# Minibinder design against a Bradyrhizobium signal peptide

The target was a protein from Bradyrhizobium listed as "signal peptide".

Target sequence: MAACGMTLLVAGGAIAAPKGQSPAKDRHFMTEAIEGDLSEVNMGKLAQQKGQSDQVKQFGQALQQDHGEHLQKAQQLASQNGMPVPSEPNKKQLAIYNKLEGLSGDRFDRAFAQAMVRDHQGDIKKYQKEAAAGSPLSDFAQQTLPTLQKHLEMAKSLSK

Starting binder: SEEERYRDAPNLSPFRIQFRLDNALLLMNSAAQFMRTQPRFRRRFARLFRELARRFRLTFRYGGRNLTRRQQRRYRRQFRQALRAYRRALRQ

Backbone model:
Amino acid sequence: MAACGMTLLVAGGAIAAPKGQSPAKDRHFMTEAIEGDLSEVNMGKLAQQKGQSDQVKQFGQALQQDHGEHLQKAQQLASQNGMPVPSEPNKKQLAIYNKLEGLSGDRFDRAFAQAMVRDHQGDIKKYQKEAAAGSPLSDFAQQTLPTLQKHLEMAKSLSK
Amino acid sequence: SEEERYRDAPNLSPFRIQFRLDNALLLMNSAAQFMRTQPRFRRRFARLFRELARRFRLTFRYGGRNLTRRQQRRYRRQFRQALRAYRRALRQ
């Protein structure tokens, strides 16, 4: 890789970097945000196909729609800021998908809801941190939190 | 290498292959649209499109035969449509 091109993008962010956050951490946040959206779109499709209850299927539809829309915003912002756009979920997310794909019936519904609770709790923490960072991504992160909180409540209602 | 990361596709379920192809197409189509609607960043979206197209081609090359013939034809059609959108955006 030509270090100059990527260094210029990072340096631009670093020179104007808000208090308490570095351009490298912003790139990492955006990478994880896009990986998460790709994962949740896939998870949403899986739940629509394999969910036992109508409620799990409806939650899957909401995940696919909301994270698909969010993915478009994330991709746009990442490219505008010269940040990478991954095209696959991370290894942990793929492992969770593989586990859920192997389940059916009530076992699928319970495991899916529990996975979505843990995933969204983790995402909310990451988004809260970035929202408070005063970075070029802070407004994007702040605007995302209501949707993540909605999804967390839906997942909790299904996991009991 | 990046190509080696895609050589495992024949061992993946058809669902995994479809999701990789769907993800690449989704991002490709958005990038082509952003080339048109955000000309200040056109070169960055064009570079992203080409990277995603390469990822699509590798996934399809190594995993496409695990899909039905109907699915293969659908993905080829969708990929060609994304390429047309990209070429149109380049001429803007």
């Amino acid at each position: 890789m030509a270090a100059c091109g990527m260094t210029l993008l990072v340096a631009g962010g670093a020179i104007a970097a808000p208090k308490g956050q570095s351009p490298a951490k912003d790139r990492h946040f955006m990478t994880e945000a896009i990986e998460g959206d790709l994962s949740e779109v896939n998870m949403g499709k899986l739940a629509q196909q394999k969910g036992q209850s109508d409620q799990v299927k409806q939650f899957g539809q909401a995940l696919q729609q909301d994270h698909g829309e969010h993915l478009q915003k994330a991709q746009q912002l990442a490219s505008q800021n010269g940040m990478p756009v991954p095209s696959e979920p991370n290894k942990k997310q793929l492992a969770i998908y593989n586990k859920l794909e192997g389940l059916s019936g009530d076992r699928f519904d319970r495991a899916f809801a529990q996975a979505m609770v843990r995933d969204h709790q983790g995402d909310i923490k990451k988004y809260q941190k970035e929202a408070a960072a005063g970075s070029p991504l802070s407004d994007f992160a702040q605007q995302t939190l209501p949707t993540l909180q909605k999804h967390l409540e839906m997942a909790k209602s299904l996991s009991k | 290498s990046e190509e080696e990361r895609y050589r495992d596709a024949p061992n993946l379920s058809p669902f995994r292959i479809q999701f990789r192809l769907d993800n690449a197409l989704l991002l490709m189509n958005s990038a082509a649209q952003f080339m048109r609607t955000q000309p200040r960043f056109r070169r960055r979206f064009a570079r992203l499109f080409r990277e995603l197209a390469r990822r699509f081609r590798l996934t399809f090359r190594y995993g496409g035969r695990n899909l039905t013939r109907r699915q293969q034809r659908r993905y080829r059609r969708q990929f060609r449509q994304a390429l047309r959108a990209y070429r149109r955006a380049l001429r803007q």

The structures here were modeled, and every effect on binding is a prediction, not a measurement.

1. The first variant changed the binder's F to I at position 34, in helix 2, where the ring lay against target Q76. Predicted affinity fell sharply, and the model could not place the binder reliably. A flat ring may cover the glutamine in a way that a shorter, branched side chain cannot.

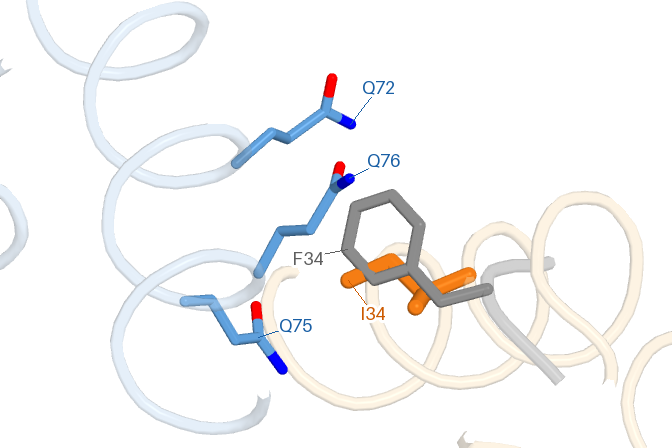
F to I at position 34 near target Q72, Q75 and Q76, with the old side chain gray, the new one orange and target residues blue. Here and below, any dashes link polar atoms that lie close in one sampled model; the text follows the consensus of the predictions, so the two can differ.

2. R to N at position 16 replaced a helix 2 arginine that rested on target Y97. Predicted affinity held steady, so the mutation was not kept. N16 only grazed target N98, suggesting that the packing on Y97 contributed little.

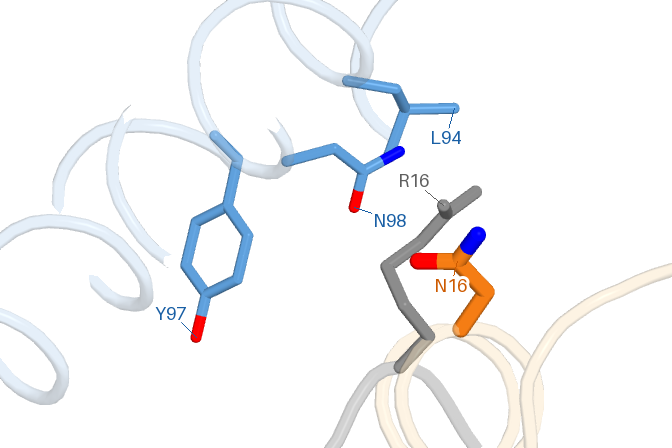
R to N at position 16, with target L94, Y97 and N98.

3. L to V at position 27 altered a helix 2 residue nestled among target L38, L71, Q75, V85 and S87, with a backbone hydrogen bond to Q75. This was predicted to weaken binding greatly. No dependable binding geometry emerged. Valine's shorter reach may have cost packing that this particular design relied on.

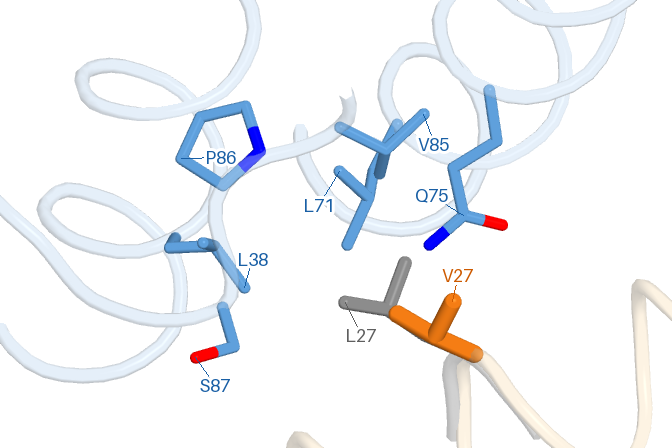
L to V at position 27, with target L38, L71, Q75, V85 and S87.

4. The same leucine, in its largely nonpolar patch, was changed from L to H at position 27. The mutation was predicted to destabilize the complex severely. The binder's placement was again uncertain, but a rigid, polar ring plausibly fits poorly among the target's leucines and valine.

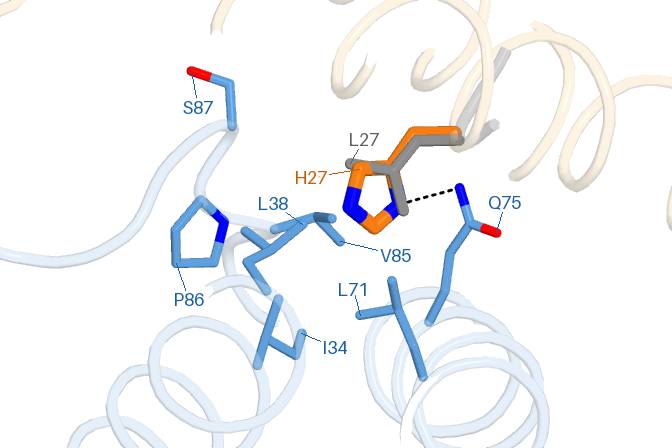
L to H at position 27, with target L38, L71, Q75 and V85.

5. N to H at position 23 changed a helix 2 residue that touched target L38. Predicted affinity fell steeply. H23 still met L38, reached target P89 and hydrogen-bonded to target N42. Added contacts do not explain a loss, though the ring may have been too bulky for the space.

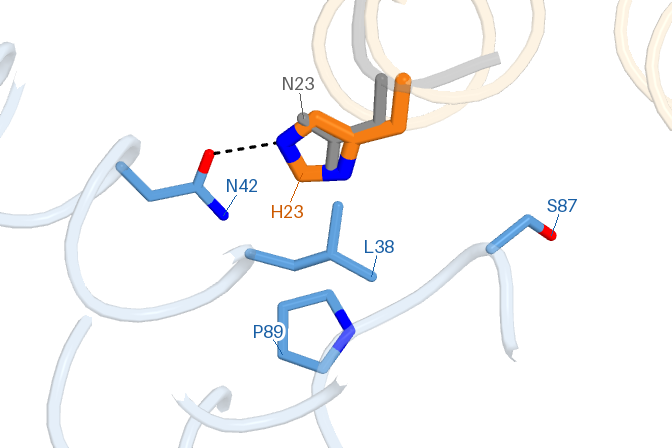
N to H at position 23, with target L38, N42 and P89.

6. F to N at position 19 replaced a helix 2 ring lying against target N42 and Y97. It was predicted to strengthen binding greatly, and this became the best design so far. N19 stayed against N42 and hydrogen-bonded to target K45 and Y97. Binder F15 also gained packing on target L46 and K50, as did binder R16 on target N98. A small amide probably suited these polar neighbors better than a ring unable to form such bonds.

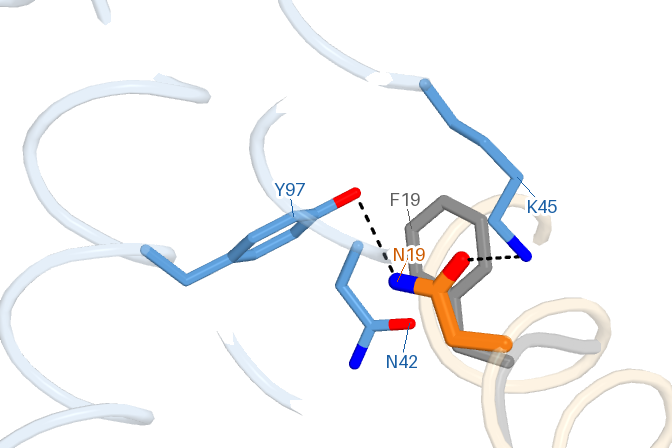
F to N at position 19, with target N42, K45 and Y97.

7. With N19 in place, the next mutation was R to L at position 44, in helix 3. The arginine had hydrogen-bonded to the backbone of target S79 and Q80. Predicted affinity fell a long way, and the model settled on no trustworthy arrangement. Besides removing those bonds, the mutation put a greasy group beside the polar end of a target helix, which may have been the greater problem.

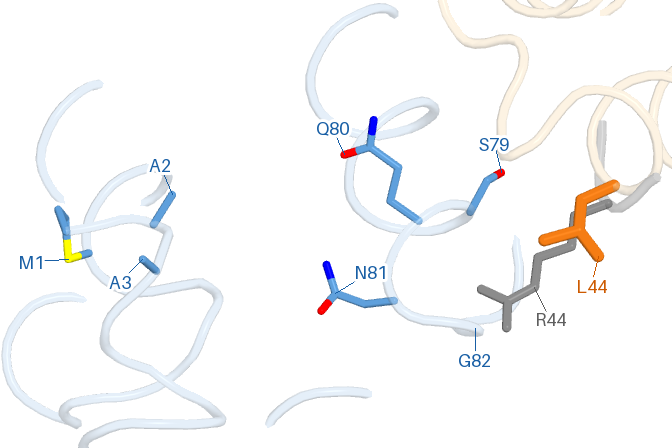
R to L at position 44, with target S79, Q80, N81 and G82.

8. A to L at position 31 enlarged a helix 2 residue that just brushed target Q75. This was predicted to weaken binding. L31 packed against Q75, but binder S30 lost its hydrogen bond to target Q72, while binder F45 and L48 came off target Q76 and Q75, respectively. The extra bulk probably pushed its neighbors away from the target.

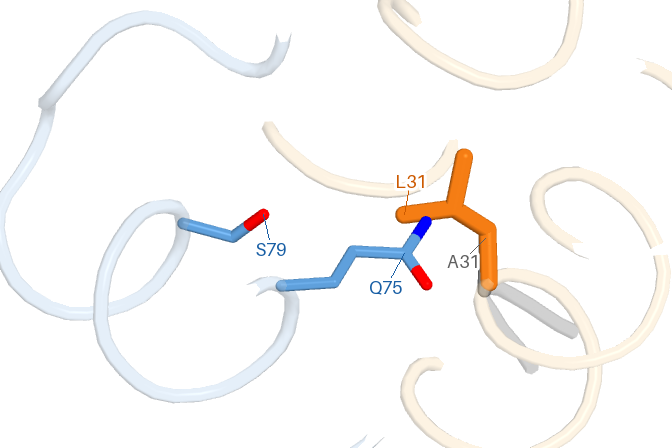
A to L at position 31, with target Q75 and S79.

9. L to T at position 27 replaced the leucine, which now contacted target L71, Q75 and S87 and retained its backbone bond to Q75. The complex was predicted to be far less stable. T27 packed against and hydrogen-bonded to Q75 but reached neither L71 nor S87. Binder L26 also lost target L71, and binder L48 lost Q75, among other shifts. A hydroxyl seemed a poor trade for nonpolar packing.

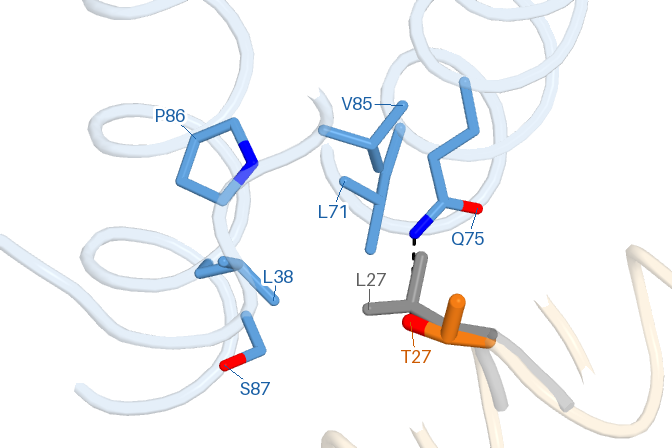
L to T at position 27, with target L71, Q75, V85 and S87.

10. R to Q at position 40 changed a binder loop residue with no lasting target contact. Predicted affinity was essentially unchanged. Q40 also stayed clear of the target, which likely explains the result. Elsewhere, binder R5 gained a salt bridge to target E88 and binder F15 left target K50, with no evident net effect.

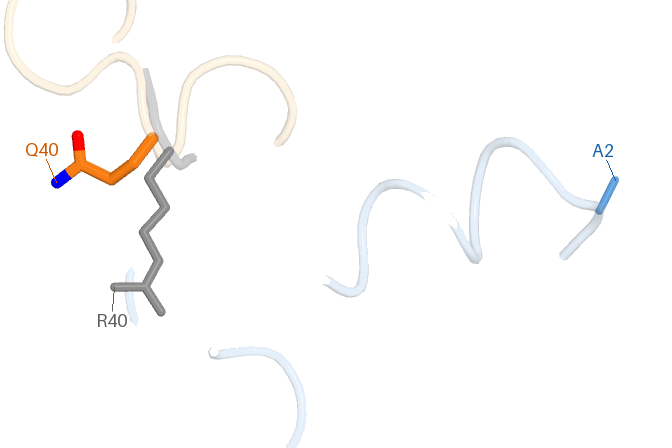
R to Q at position 40, with target A2.

11. F to S at position 15 removed a helix 2 ring that lay across target L46, Q49, K50 and E101. The mutation was predicted to stabilize the complex, and the best design so far now carried both S15 and N19. S15 hydrogen-bonded to E101, although binder R16 lost its contacts with target N98 and binder R55 its packing on target S87. A hydroxyl probably matched the glutamate better than the ring had.

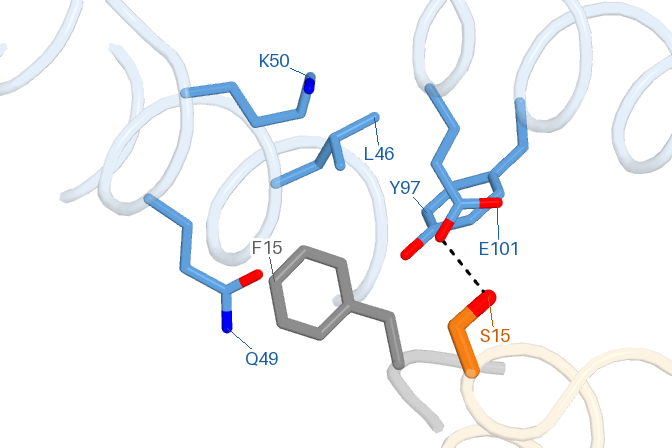
F to S at position 15, with target L46, Q49, K50 and E101.

12. On that design, N to F at position 23 replaced the asparagine beside target L38. Predicted affinity fell. F23 packed against target L38, V41 and N42, and binder Q38 gained a hydrogen bond to target Q76. However, binder S15 lost its bond to target E101, and binder N19 lost N42 and its bond to target Y97. As with histidine, a ring may have crowded this spot.

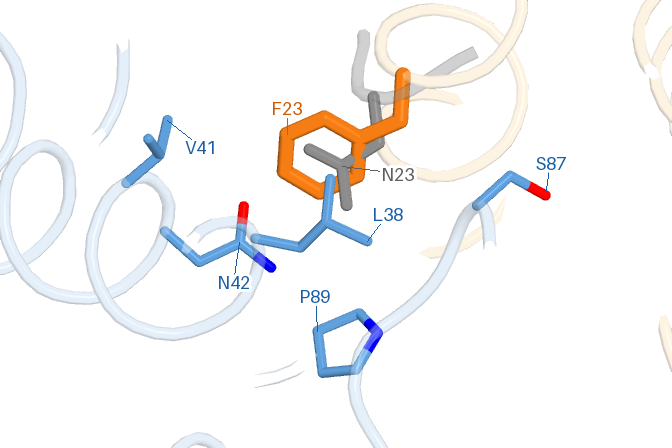
N to F at position 23, with target L38, V41 and N42.

13. F to L at position 45 changed a helix 3 residue resting on target Q76 and S79. Binding was predicted to stay about the same. L45 kept only S79. Binder L26 and S30 lost target L71 and Q72, respectively, while binder R55 regained packing on target S87. A smaller hydrophobic side chain apparently sufficed.

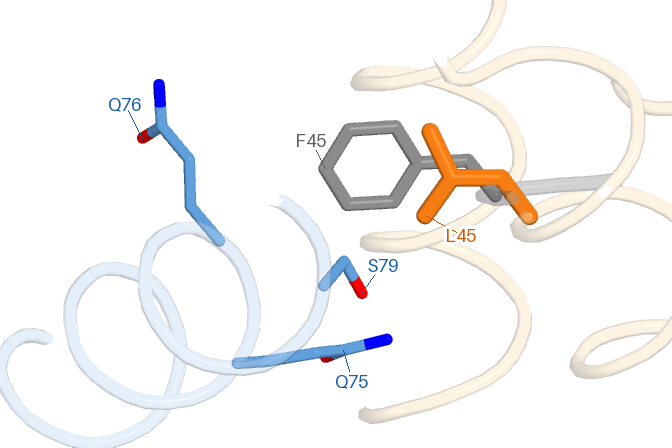
F to L at position 45, with target Q75, Q76 and S79.

14. I to V at position 17 trimmed a helix 2 residue that had no persistent contact with the target. Predicted affinity hardly moved. V17 likewise stayed out of the interface, and binder L26 slipping off target L71 carried no apparent cost.

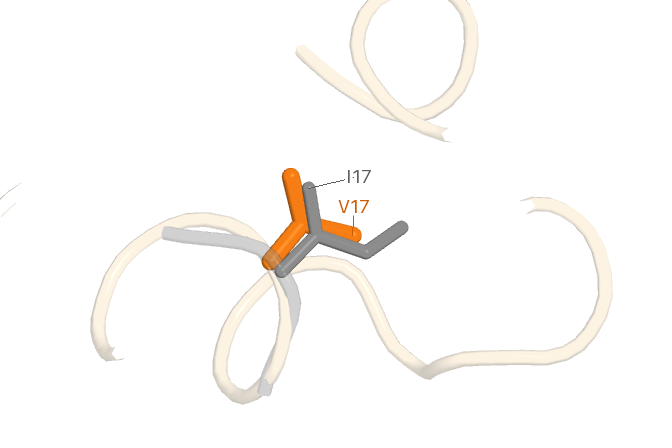
I to V at position 17, with no target residue close enough to show.

15. S to N at position 30 replaced a helix 2 serine hydrogen-bonded to target Q72. The predicted stability of the complex remained similar. N30 packed against and hydrogen-bonded to both Q72 and target Q75. The extra bonding may have merely replaced bonds to water.

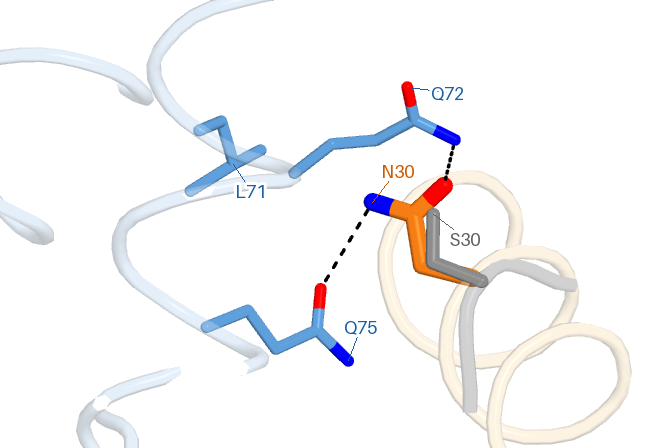
S to N at position 30, with target L71, Q72 and Q75.

16. Q to A at position 18 shortened a helix 2 residue that did not regularly touch the target. The mutation was predicted to neither strengthen nor weaken binding appreciably. A18 made no steady contact either, consistent with a position outside the interface.

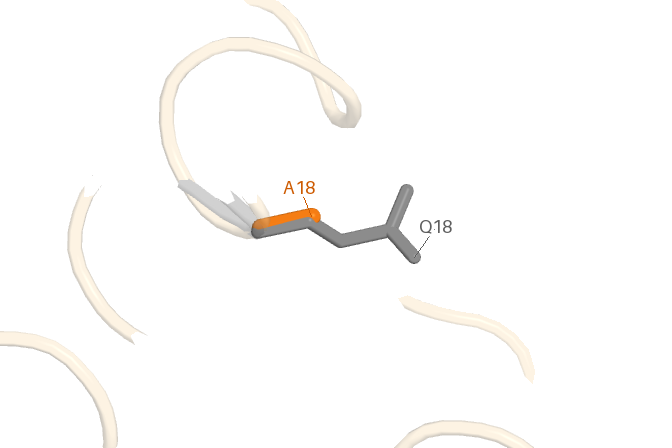
Q to A at position 18, with no target residue close enough to show.

17. R to S at position 44 removed the arginine bonded to the backbone of target S79 and Q80. Predicted affinity stayed level. S44 only skimmed S79, so those bonds were dispensable in this design. Serine's polarity may explain why it fared differently from leucine, although leucine was tested before S15 was present.

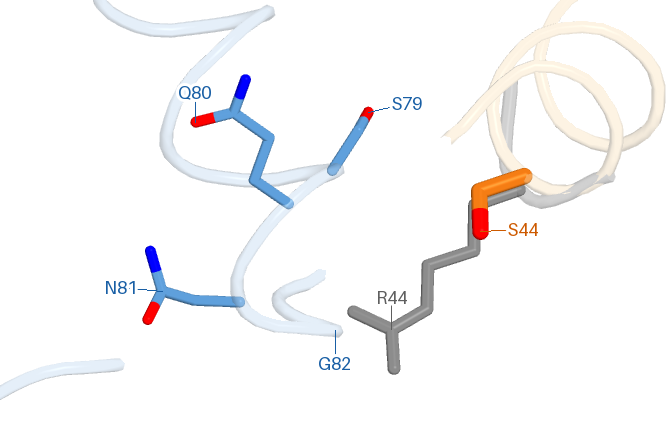
R to S at position 44, with target S79, Q80 and N81.

18. L to V at position 27 was tried again, now alongside S15 and N19. The leucine contacted target L71, Q75, V85 and S87, with its backbone bond to Q75. This time predicted affinity showed no real change. V27 retained only the backbone bond, while binder L52 gained target S87 and binder L48 lost Q75. The improved contacts at positions 15 and 19 may have made the design less dependent on leucine's reach.

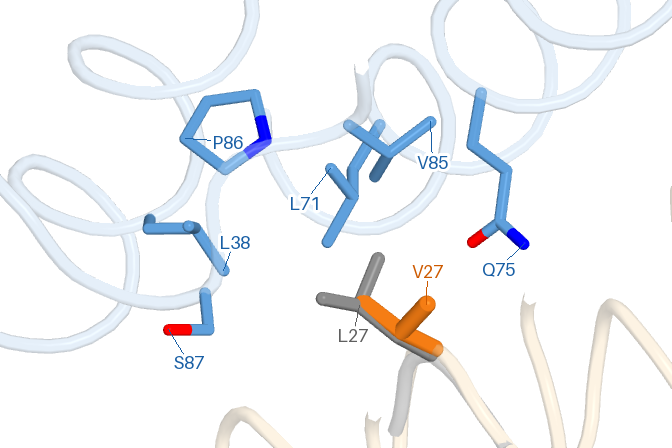
L to V at position 27, with target L71, Q75, V85 and S87.

The best design overall was variant 11, carrying F to N at position 19 and F to S at position 15. Its interface was modeled with confidence, and its predicted affinity was far above that of the starting binder.

Final binder: SEEERYRDAPNLSPSRIQNRLDNALLLMNSAAQFMRTQPRFRRRFARLFRELARRFRLTFRYGGRNLTRRQQRRYRRQFRQALRAYRRALRQ

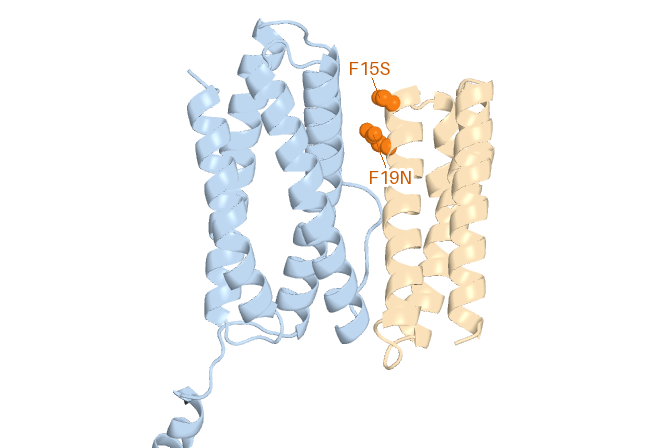
The final complex, with the target pale blue, the binder pale orange and the side chains at mutated positions 15 and 19 as orange spheres.

For this target, the predictions favored small polar side chains early in binder helix 2: serine at 15 for target E101, and asparagine at 19 for target N42 and Y97. Nearby, binder R16 and R20 formed salt bridges with target E88, and binder D22 with target K45, though R20 and D22 were never varied.

Farther along, the predictions favored a nonpolar residue at binder position 27, facing target L71, Q75 and V85. Leucine was safest, since valine was tolerated only in the improved design. Phenylalanine was preferred to isoleucine at 34, against target Q72 and Q76. Position 44 accepted polar arginine or serine, position 45 phenylalanine or leucine, and position 30 serine or asparagine.

The changes to avoid, by these predictions, were rings at binder positions 15, 19 and 23, polar residues at 27, and leucine at 31 or 44. Several of these touched more of the target yet had lower predicted affinity, so matching the local space and polarity appeared to matter more than adding contacts.